# Substitutions in a nanobody designed against a bacterial carrier domain-containing protein

The target is a bacterial carrier domain-containing protein, or possibly one domain of it.

Target sequence: MDIQEKIRKFLCEYFIVEQNLDNDASFLESGIVDSTGVLELVLFAEETFGIQVDDHDVIPDNFDSVNQLAAYIARKQREATSESVSIQEHAISC

Starting nanobody, with both chains numbered sequentially: EVQLVESGGRLVRTGGSLRLSCAASGFTDGLSYIGWFRQAPGKEREVVAAIFTKRDKLWHADFVKGRFTISRDNAKNTVYLQMNSLKPEDTAVYYCAAVRLPSVASFEYYWGQGTQVTVSS

Structure prediction before any mutation:
């Protein structure tokens, strides 16, 4: 399941979003996510994709549509993968 | 089952400082975040700052960065909001809120009753 599909599933489950939501539609203008919902998106992104969301990154350019959030998550996953190479991962997989 | 009680709100002058406290009691294990929200008259409630408890990560809204700092004292189950360089636009009722994500299905919200902060010119 790609990142966009996981985001849309989350929105449908928690925010009662129509299935035809445009991936570029604004969450705030559409009334889908209010300011309290921003923190829920951060929790979702960190828990589901194993990333660390920088507080400076919680801005509309990254968090106001499915596509914006997916692009942010993909970038952060790439950064997290680069930092997560460790002996501990090797030991666990064995 | 979580109870939140805010304190510290009062009238202050522009440029002044204020520290809000939020005392948490009850079953606080498993909270996903705890933080501060505010609501000015005629406006929607907005998030000010939060602590993501799993990683002890702090988050601040852009409109308060450099001025407000969230912190917590785990021994006292208390979260603080240090508010510096206050502006009239910061006048609002400030609420403490906590969220639990117990499994996969829902967010459980807990809200305090609010504390009034008024910033005069």
């Amino acid at each position: 399941m790609d990142i966009q599909e996981k985001i849309r599933k989350f929105l449908c489950e928690y925010f009662i979003v129509e299935q035809n939501l445009d991936n570029d539609a604004s969450f705030l203008e559409s009334g889908i996510v209010d300011s309290t919902g921003v923190l829920e998106l951060v929790l979702f992104a960190e828990e589901t994709f194993g990333i660390q969301v920088d507080d400076h990154d919680v801005i509309p350019d990254n968090f106001d549509s499915v596509n914006q959030l997916a692009a942010y998550i993909a970038r952060k996953q790439r950064e997290a993968t680069s930092e997560s190479v460790s002996i501990q991962e090797h030991a666990i997989s064995c | 089952e979580v109870q939140l009680v805010e304190s510290g709100g009062r009238l202050v002058r522009t440029g002044g400082s204020l520290r809000l406290s939020c005392a948490a009691s009850g079953f606080t294990d498993g909270l996903s975040y705890i933080g501060w929200f505010r609501q000015a008259p005629g406006k929607e409630r907005e998030v000010v700052a939060a602590i993501f408890t799993k990683r002890d990560k702090l988050w601040h809204a852009d409109f308060v960065k450099g001025r407000f700092t969230i912190s917590r004292d785990n021994a006292k189950n208390t979260v603080y909001l240090q508010m510096n360089s206050l502006k009239p636009e910061d006048t609002a009722v400030y609420y403490c809120a906590a969220v639990r994500l117990p499994s996969v299905a829902s967010f459980e919200y807990y809200w305090g009753q609010g504390t009034q902060v008024t910033v005069s010119s």

Every structure and binding outcome here is a computational prediction, not an assay result.

## 1. A50->I

With A50->I in CDR2, predicted binding is weaker, so the starting design remains the incumbent, the best so far. The binder's alanine rests against target L39. Isoleucine may be too bulky for that space, but the candidate has no reliable bound structure to confirm this.

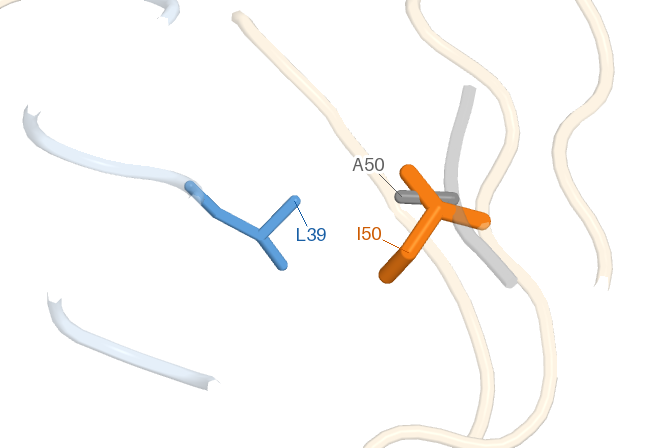
A50->I beside target L39, with the old side chain gray, the new one orange and target residues blue. Only one of the repeated predictions is pictured each time, with dashes for its possible hydrogen bonds; a bond that most other predictions lack is treated as absent in the text.

## 2. F52->L and V104->P

Pairing F52->L in CDR2 with V104->P in CDR3 scores below the incumbent. Binder F52 lies across L39, V42 and L43, a hydrophobic patch on a target helix, while the backbone of V104 hydrogen-bonds to target Y14. Leucine could cover less of the patch, and proline could distort the loop. The new geometry is uncertain, and this pair alone cannot separate the effects.

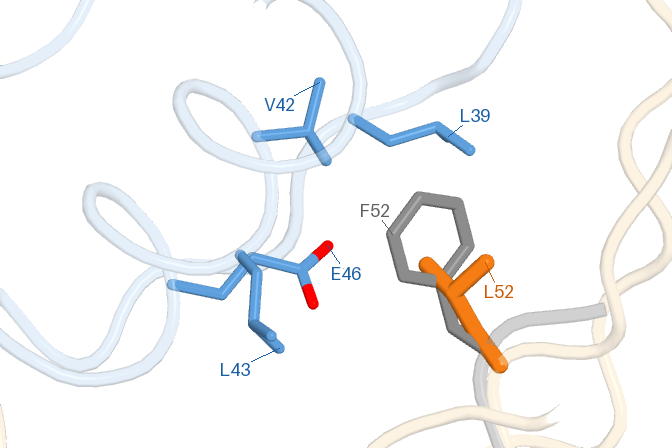
F52->L with target L39, V42, L43 and E46.

## 3. S106->R

The CDR3 substitution S106->R is predicted to be tolerated, but it brings no clear gain and is not kept. Serine only grazes target Y14, so there is probably little to lose here. Where the arginine would settle is unresolved.

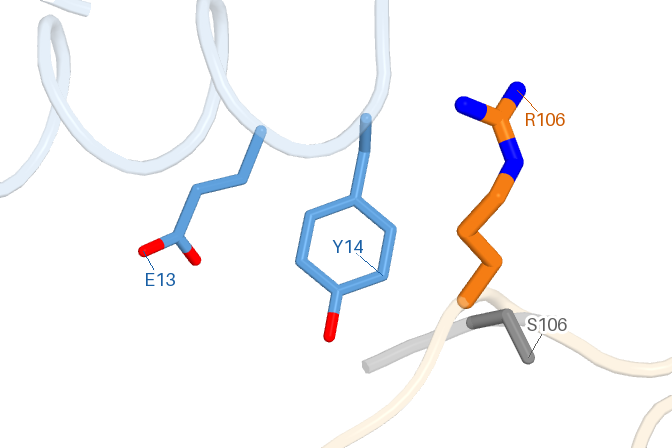
S106->R with target E13 and Y14.

## 4. Y33->V and R55->Y

Combining Y33->V in CDR1 with R55->Y in CDR2 makes computed binding go up, and both substitutions enter the incumbent. Binder Y33 touches target L39 and L43. The smaller valine keeps only L43, while the binder's framework residue F37 picks up L39.

At position 55, arginine leans on target Q52, whereas tyrosine lies against both E46 and Q52. A flat ring can cover the carbon stems of such polar side chains, which may help. Because the substitutions arrive together, this candidate cannot assign the gain to either.

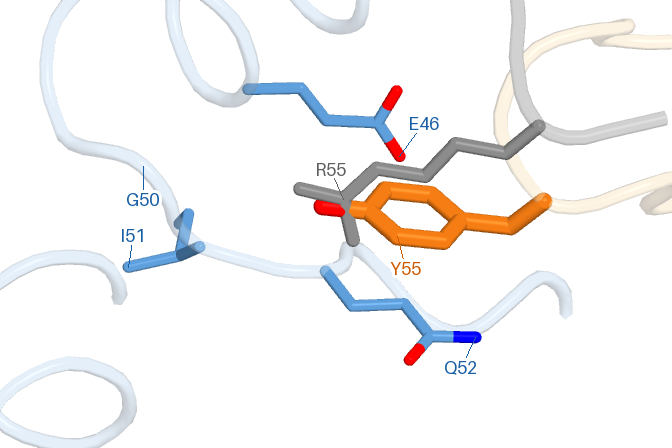
R55->Y with target E46, G50, I51 and Q52.

## 5. Y55->N and F107->H

Y55->N in CDR2 plus F107->H in CDR3 is predicted to be severely damaging, and the pair is dropped. Besides removing the ring beside target E46 and Q52, it replaces a phenylalanine nestled among target F10, Y14, E40 and L43. Histidine is smaller and more polar, plausibly a poor match for that largely hydrophobic site. The candidate cannot be placed reliably, and either substitution could be responsible.

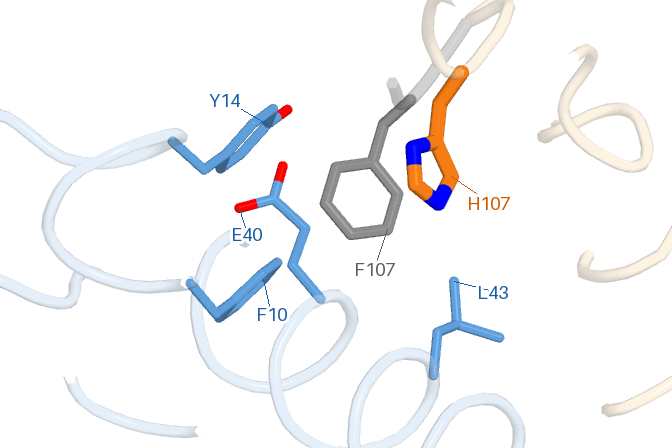
F107->H overlaid on the earlier design's pose, with target F10, Y14, E40 and L43.

## 6. Y55->N

With Y55->N alone, the modelled interaction gets weaker, and tyrosine stays. Asparagine probably cannot span target E46 and Q52 as the ring does, though its own contacts are uncertain. The loss is smaller than in candidate 5, suggesting that F107->H adds damage of its own there.

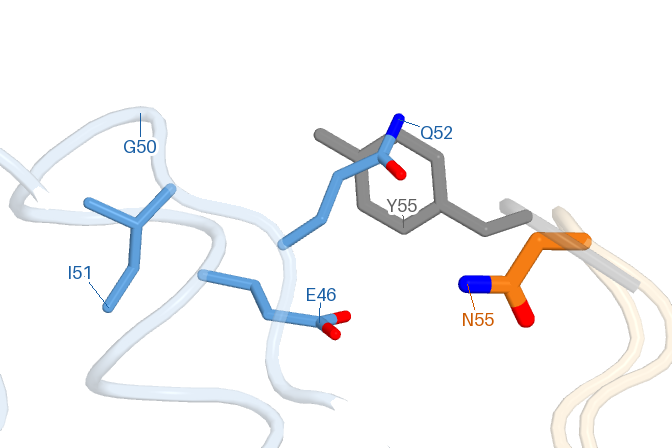
Y55->N with target E46, G50, I51 and Q52.

## 7. L101->R

L101->R in CDR3 leaves computed binding about level, so the incumbent keeps its leucine. That leucine touches target E47. Arginine forms a salt bridge with E47, lies against it and target L43, and hydrogen-bonds to the L43 backbone.

These extra contacts do not explain the flat result. One possibility is that the cost of stripping water from a charged group and immobilizing a flexible chain cancels their benefit.

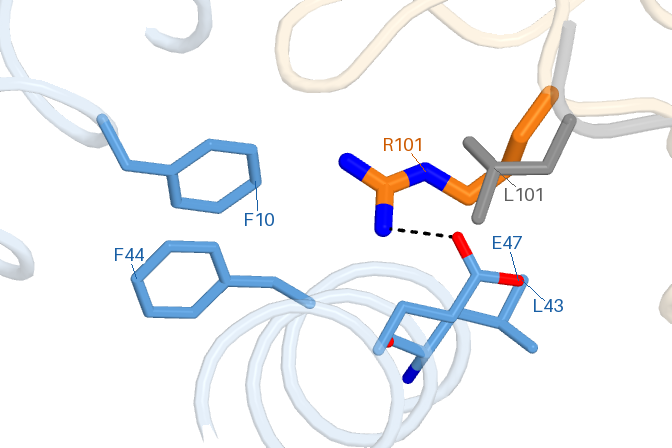
L101->R with target F10, L43, F44 and E47.

## 8. Y55->T

The candidate carrying Y55->T in CDR2 scores far below the incumbent and is discarded. No dependable bound structure emerges. Threonine retains a hydroxyl but is short and branches near the backbone, so it seems unable to replace the broad surface that tyrosine presents to target E46 and Q52.

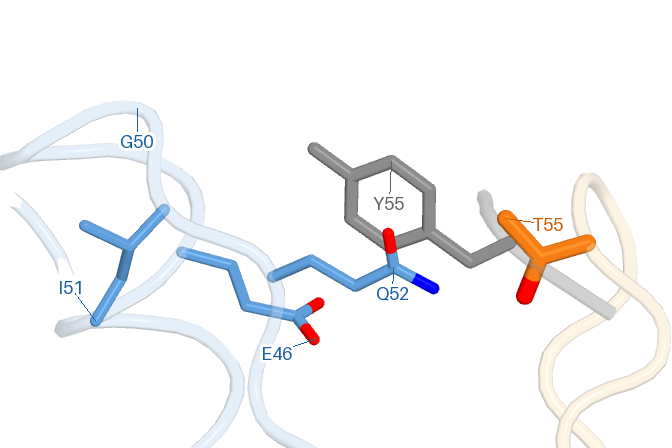
Y55->T overlaid on the earlier design's pose, with target E46, G50, I51 and Q52.

## 9. Y109->S

After Y109->S in CDR3, predicted binding is much weaker, and the incumbent stands. Binder Y109 sits against target T36 and E40 and hydrogen-bonds to E40. Serine's placement is unclear, but it is probably too short to do either job from the same backbone position. Tyrosine's ring supplies both contact surface and the reach its hydroxyl needs.

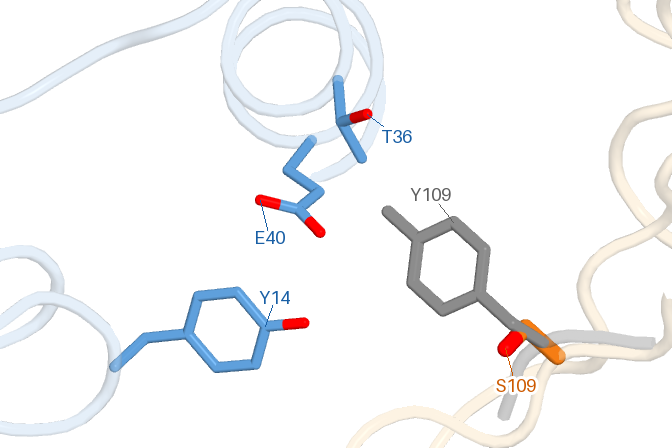
Y109->S overlaid on the earlier design's pose, with target Y14, T36 and E40.

## 10. L101->Y

L101->Y in CDR3 is predicted to be advantageous and is carried forward. Where leucine meets target E47, tyrosine also reaches L43 and F44, extending the binder's coverage of the helix's hydrophobic face. Arginine in candidate 7 reaches L43 too, without a gain, so the likelier source of improvement is the rigid ring and its contact with the aromatic F44.

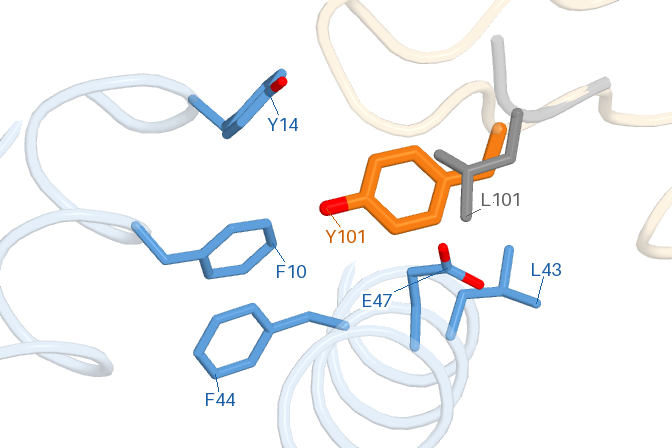
L101->Y with target F10, Y14, L43, F44 and E47.

## 11. F52->D

With F52->D in CDR2, computed binding goes down sharply, and phenylalanine is retained. The ring's contacts with target L39, V42 and L43 give way to a carboxylate near the negatively charged target E46. Lost hydrophobic burial and charge repulsion probably act together.

Other binder residues suffer as well: F37 loses target L39, and K57 loses both its salt bridge to target E46 and its contact with target D55.

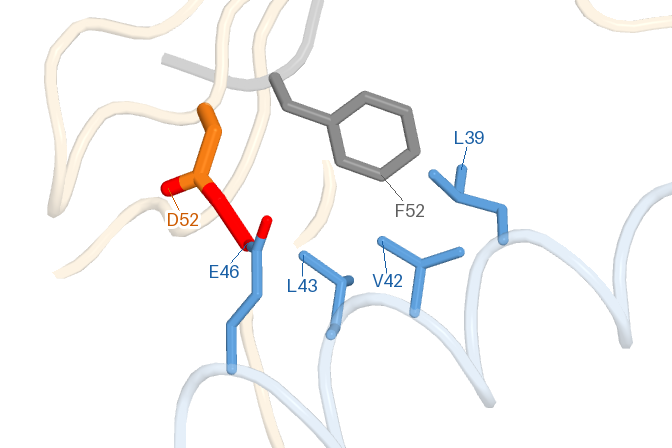
F52->D with target L39, V42, L43 and E46.

## 12. F52->L

On its own, F52->L scores below the incumbent and is not adopted. Leucine only skims target V42 and E46, instead of covering L39, V42 and L43. Elsewhere, binder V33 gains target L39 as binder V47 loses it, and binder K57 parts from target D54 and D55. Hydrophobicity alone appears insufficient at position 52; the breadth of the ring seems to matter too.

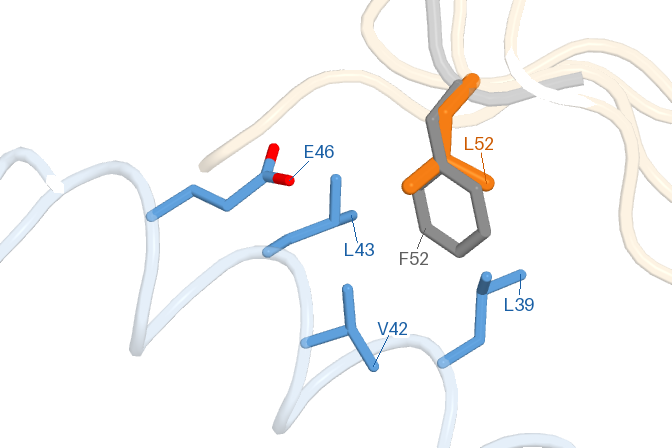
F52->L with target L39, V42, L43 and E46.

## 13. K57->M

K57->M in CDR2 makes the modelled interaction much stronger, and this candidate becomes the incumbent. Lysine forms a salt bridge with target E46, hydrogen-bonds to the backbone of target V53, and runs alongside V53, D54 and D55. Methionine keeps only the side-by-side contact with V53 and D55.

Meanwhile, binder K54 gains a salt bridge to target E47, and binder Y55 gains a hydrogen bond to the backbone of target G50. A plausible reading is that an uncharged chain of similar length is cheaper to bury here and lets the loop settle into better contacts. A residue with a salt bridge can still be worth replacing.

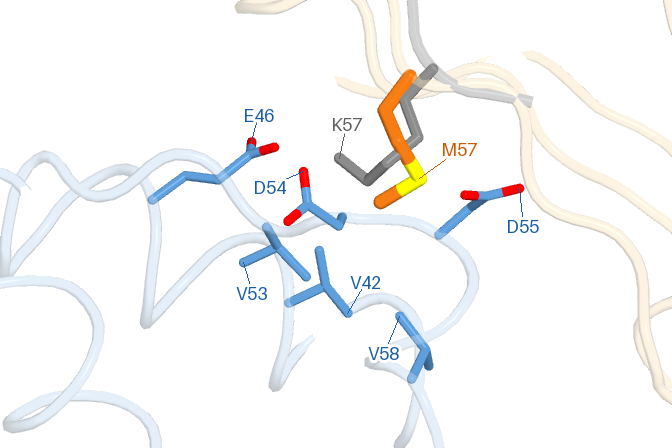
K57->M with target V42, E46, V53, D54, D55 and V58.

## 14. Y55->R

Y55->R restores the starting residue at this CDR2 position, and predicted binding is weaker, so tyrosine remains. In the incumbent, the ring contacts target E46, I51 and Q52, with a hydrogen bond to the G50 backbone. Arginine keeps Q52, forms a salt bridge with E46 and hydrogen-bonds to the target V53 backbone. Binder M57 loses its contact with V53, while the backbone of binder A105 gains a hydrogen bond to target Y14.

The new polar contacts apparently do not repay the lost packing. This supports a contribution from R55->Y in candidate 4, although the surrounding sequence now differs.

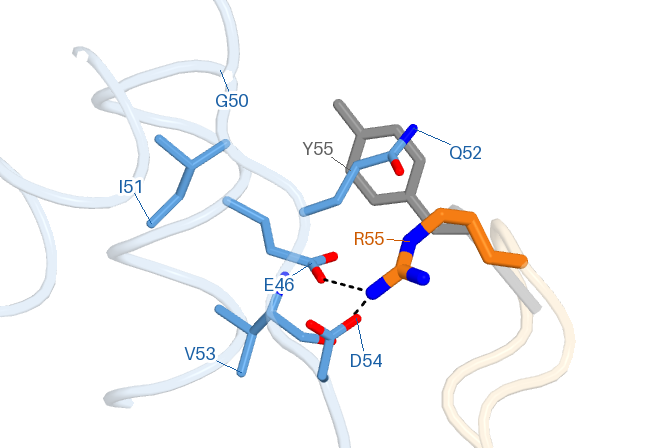
Y55->R with target E46, G50, I51, Q52, V53 and D54.

## 15. F52->L

F52->L, now in a binder carrying M57, is again predicted to be damaging and is left out. This time leucine sits against target V42 and L43 but misses L39. Binder F37 also loses L39, Y55 loses its hydrogen bond to target G50, and M57 loses target V53. Phenylalanine may therefore help position its neighbours as well as cover the helix.

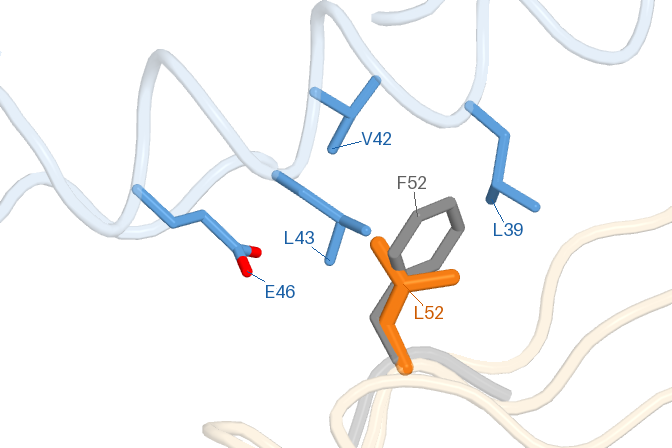
F52->L with target L39, V42, L43 and E46.

## 16. F52->M and W59->R

Together, the CDR2 substitutions F52->M and W59->R score far below the incumbent, and neither is kept. They remove the ring covering target L39, V42 and L43 and the tryptophan resting on target V58. Trading broad aromatic surfaces for flexible chains, one of them charged, plausibly costs hydrophobic contact. With no trustworthy structure and neither substitution tested alone, the loss cannot be divided between them.

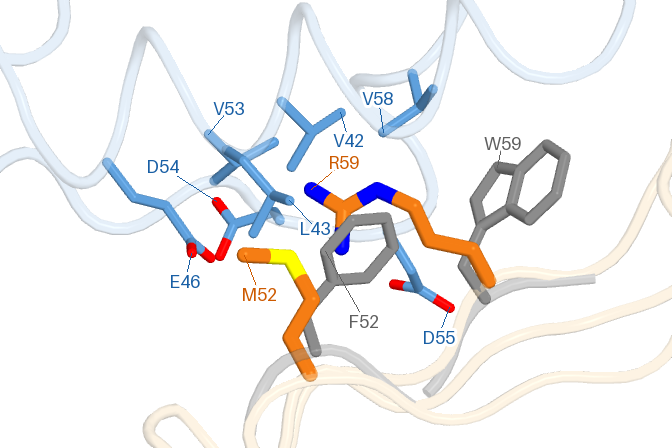
F52->M and W59->R overlaid on the earlier design's pose, with target V42, L43, E46, V53, D54, D55 and V58.

## 17. F52->E

With F52->E in CDR2, the modelled interaction gets much weaker, and the incumbent is unchanged. The bound arrangement is uncertain, but the result echoes aspartate in candidate 11. Glutamate would presumably also bring a negative charge onto the target's L39, V42 and L43 patch, close to E46.

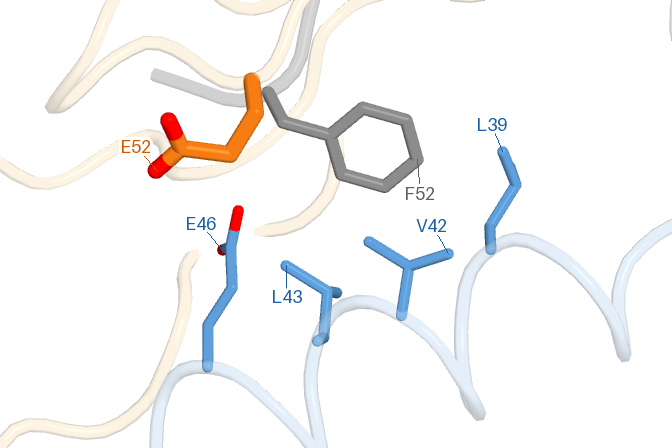
F52->E overlaid on the earlier design's pose, with target L39, V42, L43 and E46.

## The final design and what the predictions favor

The best design is candidate 13, which carries Y33->V, R55->Y, K57->M and L101->Y. Its predicted binding is much stronger than the starting design's, and its interface is modelled with confidence.

Final sequence: EVQLVESGGRLVRTGGSLRLSCAASGFTDGLSVIGWFRQAPGKEREVVAAIFTKYDMLWHADFVKGRFTISRDNAKNTVYLQMNSLKPEDTAVYYCAAVRYPSVASFEYYWGQGTQVTVSS

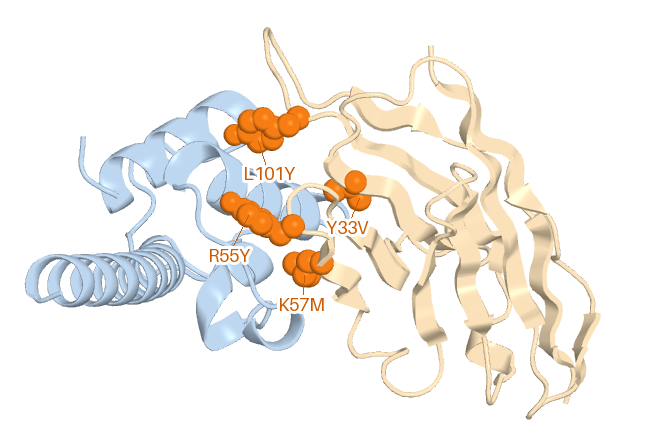
The whole final complex, with the target pale blue, the binder pale orange and side chains that differ from the start as orange spheres.

The predictions favor aromatic coverage of the target's helical surface around L39, V42 and L43. At binder position 52 they prefer phenylalanine to leucine, and strongly prefer it to either acid. In CDR3 they favor tyrosine at 101, against target L43, F44 and E47, and tyrosine at 109, reaching target T36 and E40. Binder F107, among target F10, Y14, E40 and L43, and W59, on target V58, also look worth keeping, although each is changed only in a pair.

Toward the adjoining target loop, the predictions favor tyrosine at binder position 55, beside target E46 and G50 through Q52, and uncharged methionine at 57, against target V53 and D55. Binder S32, V33, F37 and V47 add coverage around target L39 and L43, and alanine suits position 50 better than isoleucine. Binder R45 and K54 supply polar links to target S35 and E47, though their importance is untested.

The predictions argue against shrinking the rings at binder positions 52, 55 and 109, and especially against negative charge at 52. They also give no reason to chase the target's glutamates with positive charges at 55, 57 or 101: at each, a large neutral side chain fares better than one that forms a salt bridge.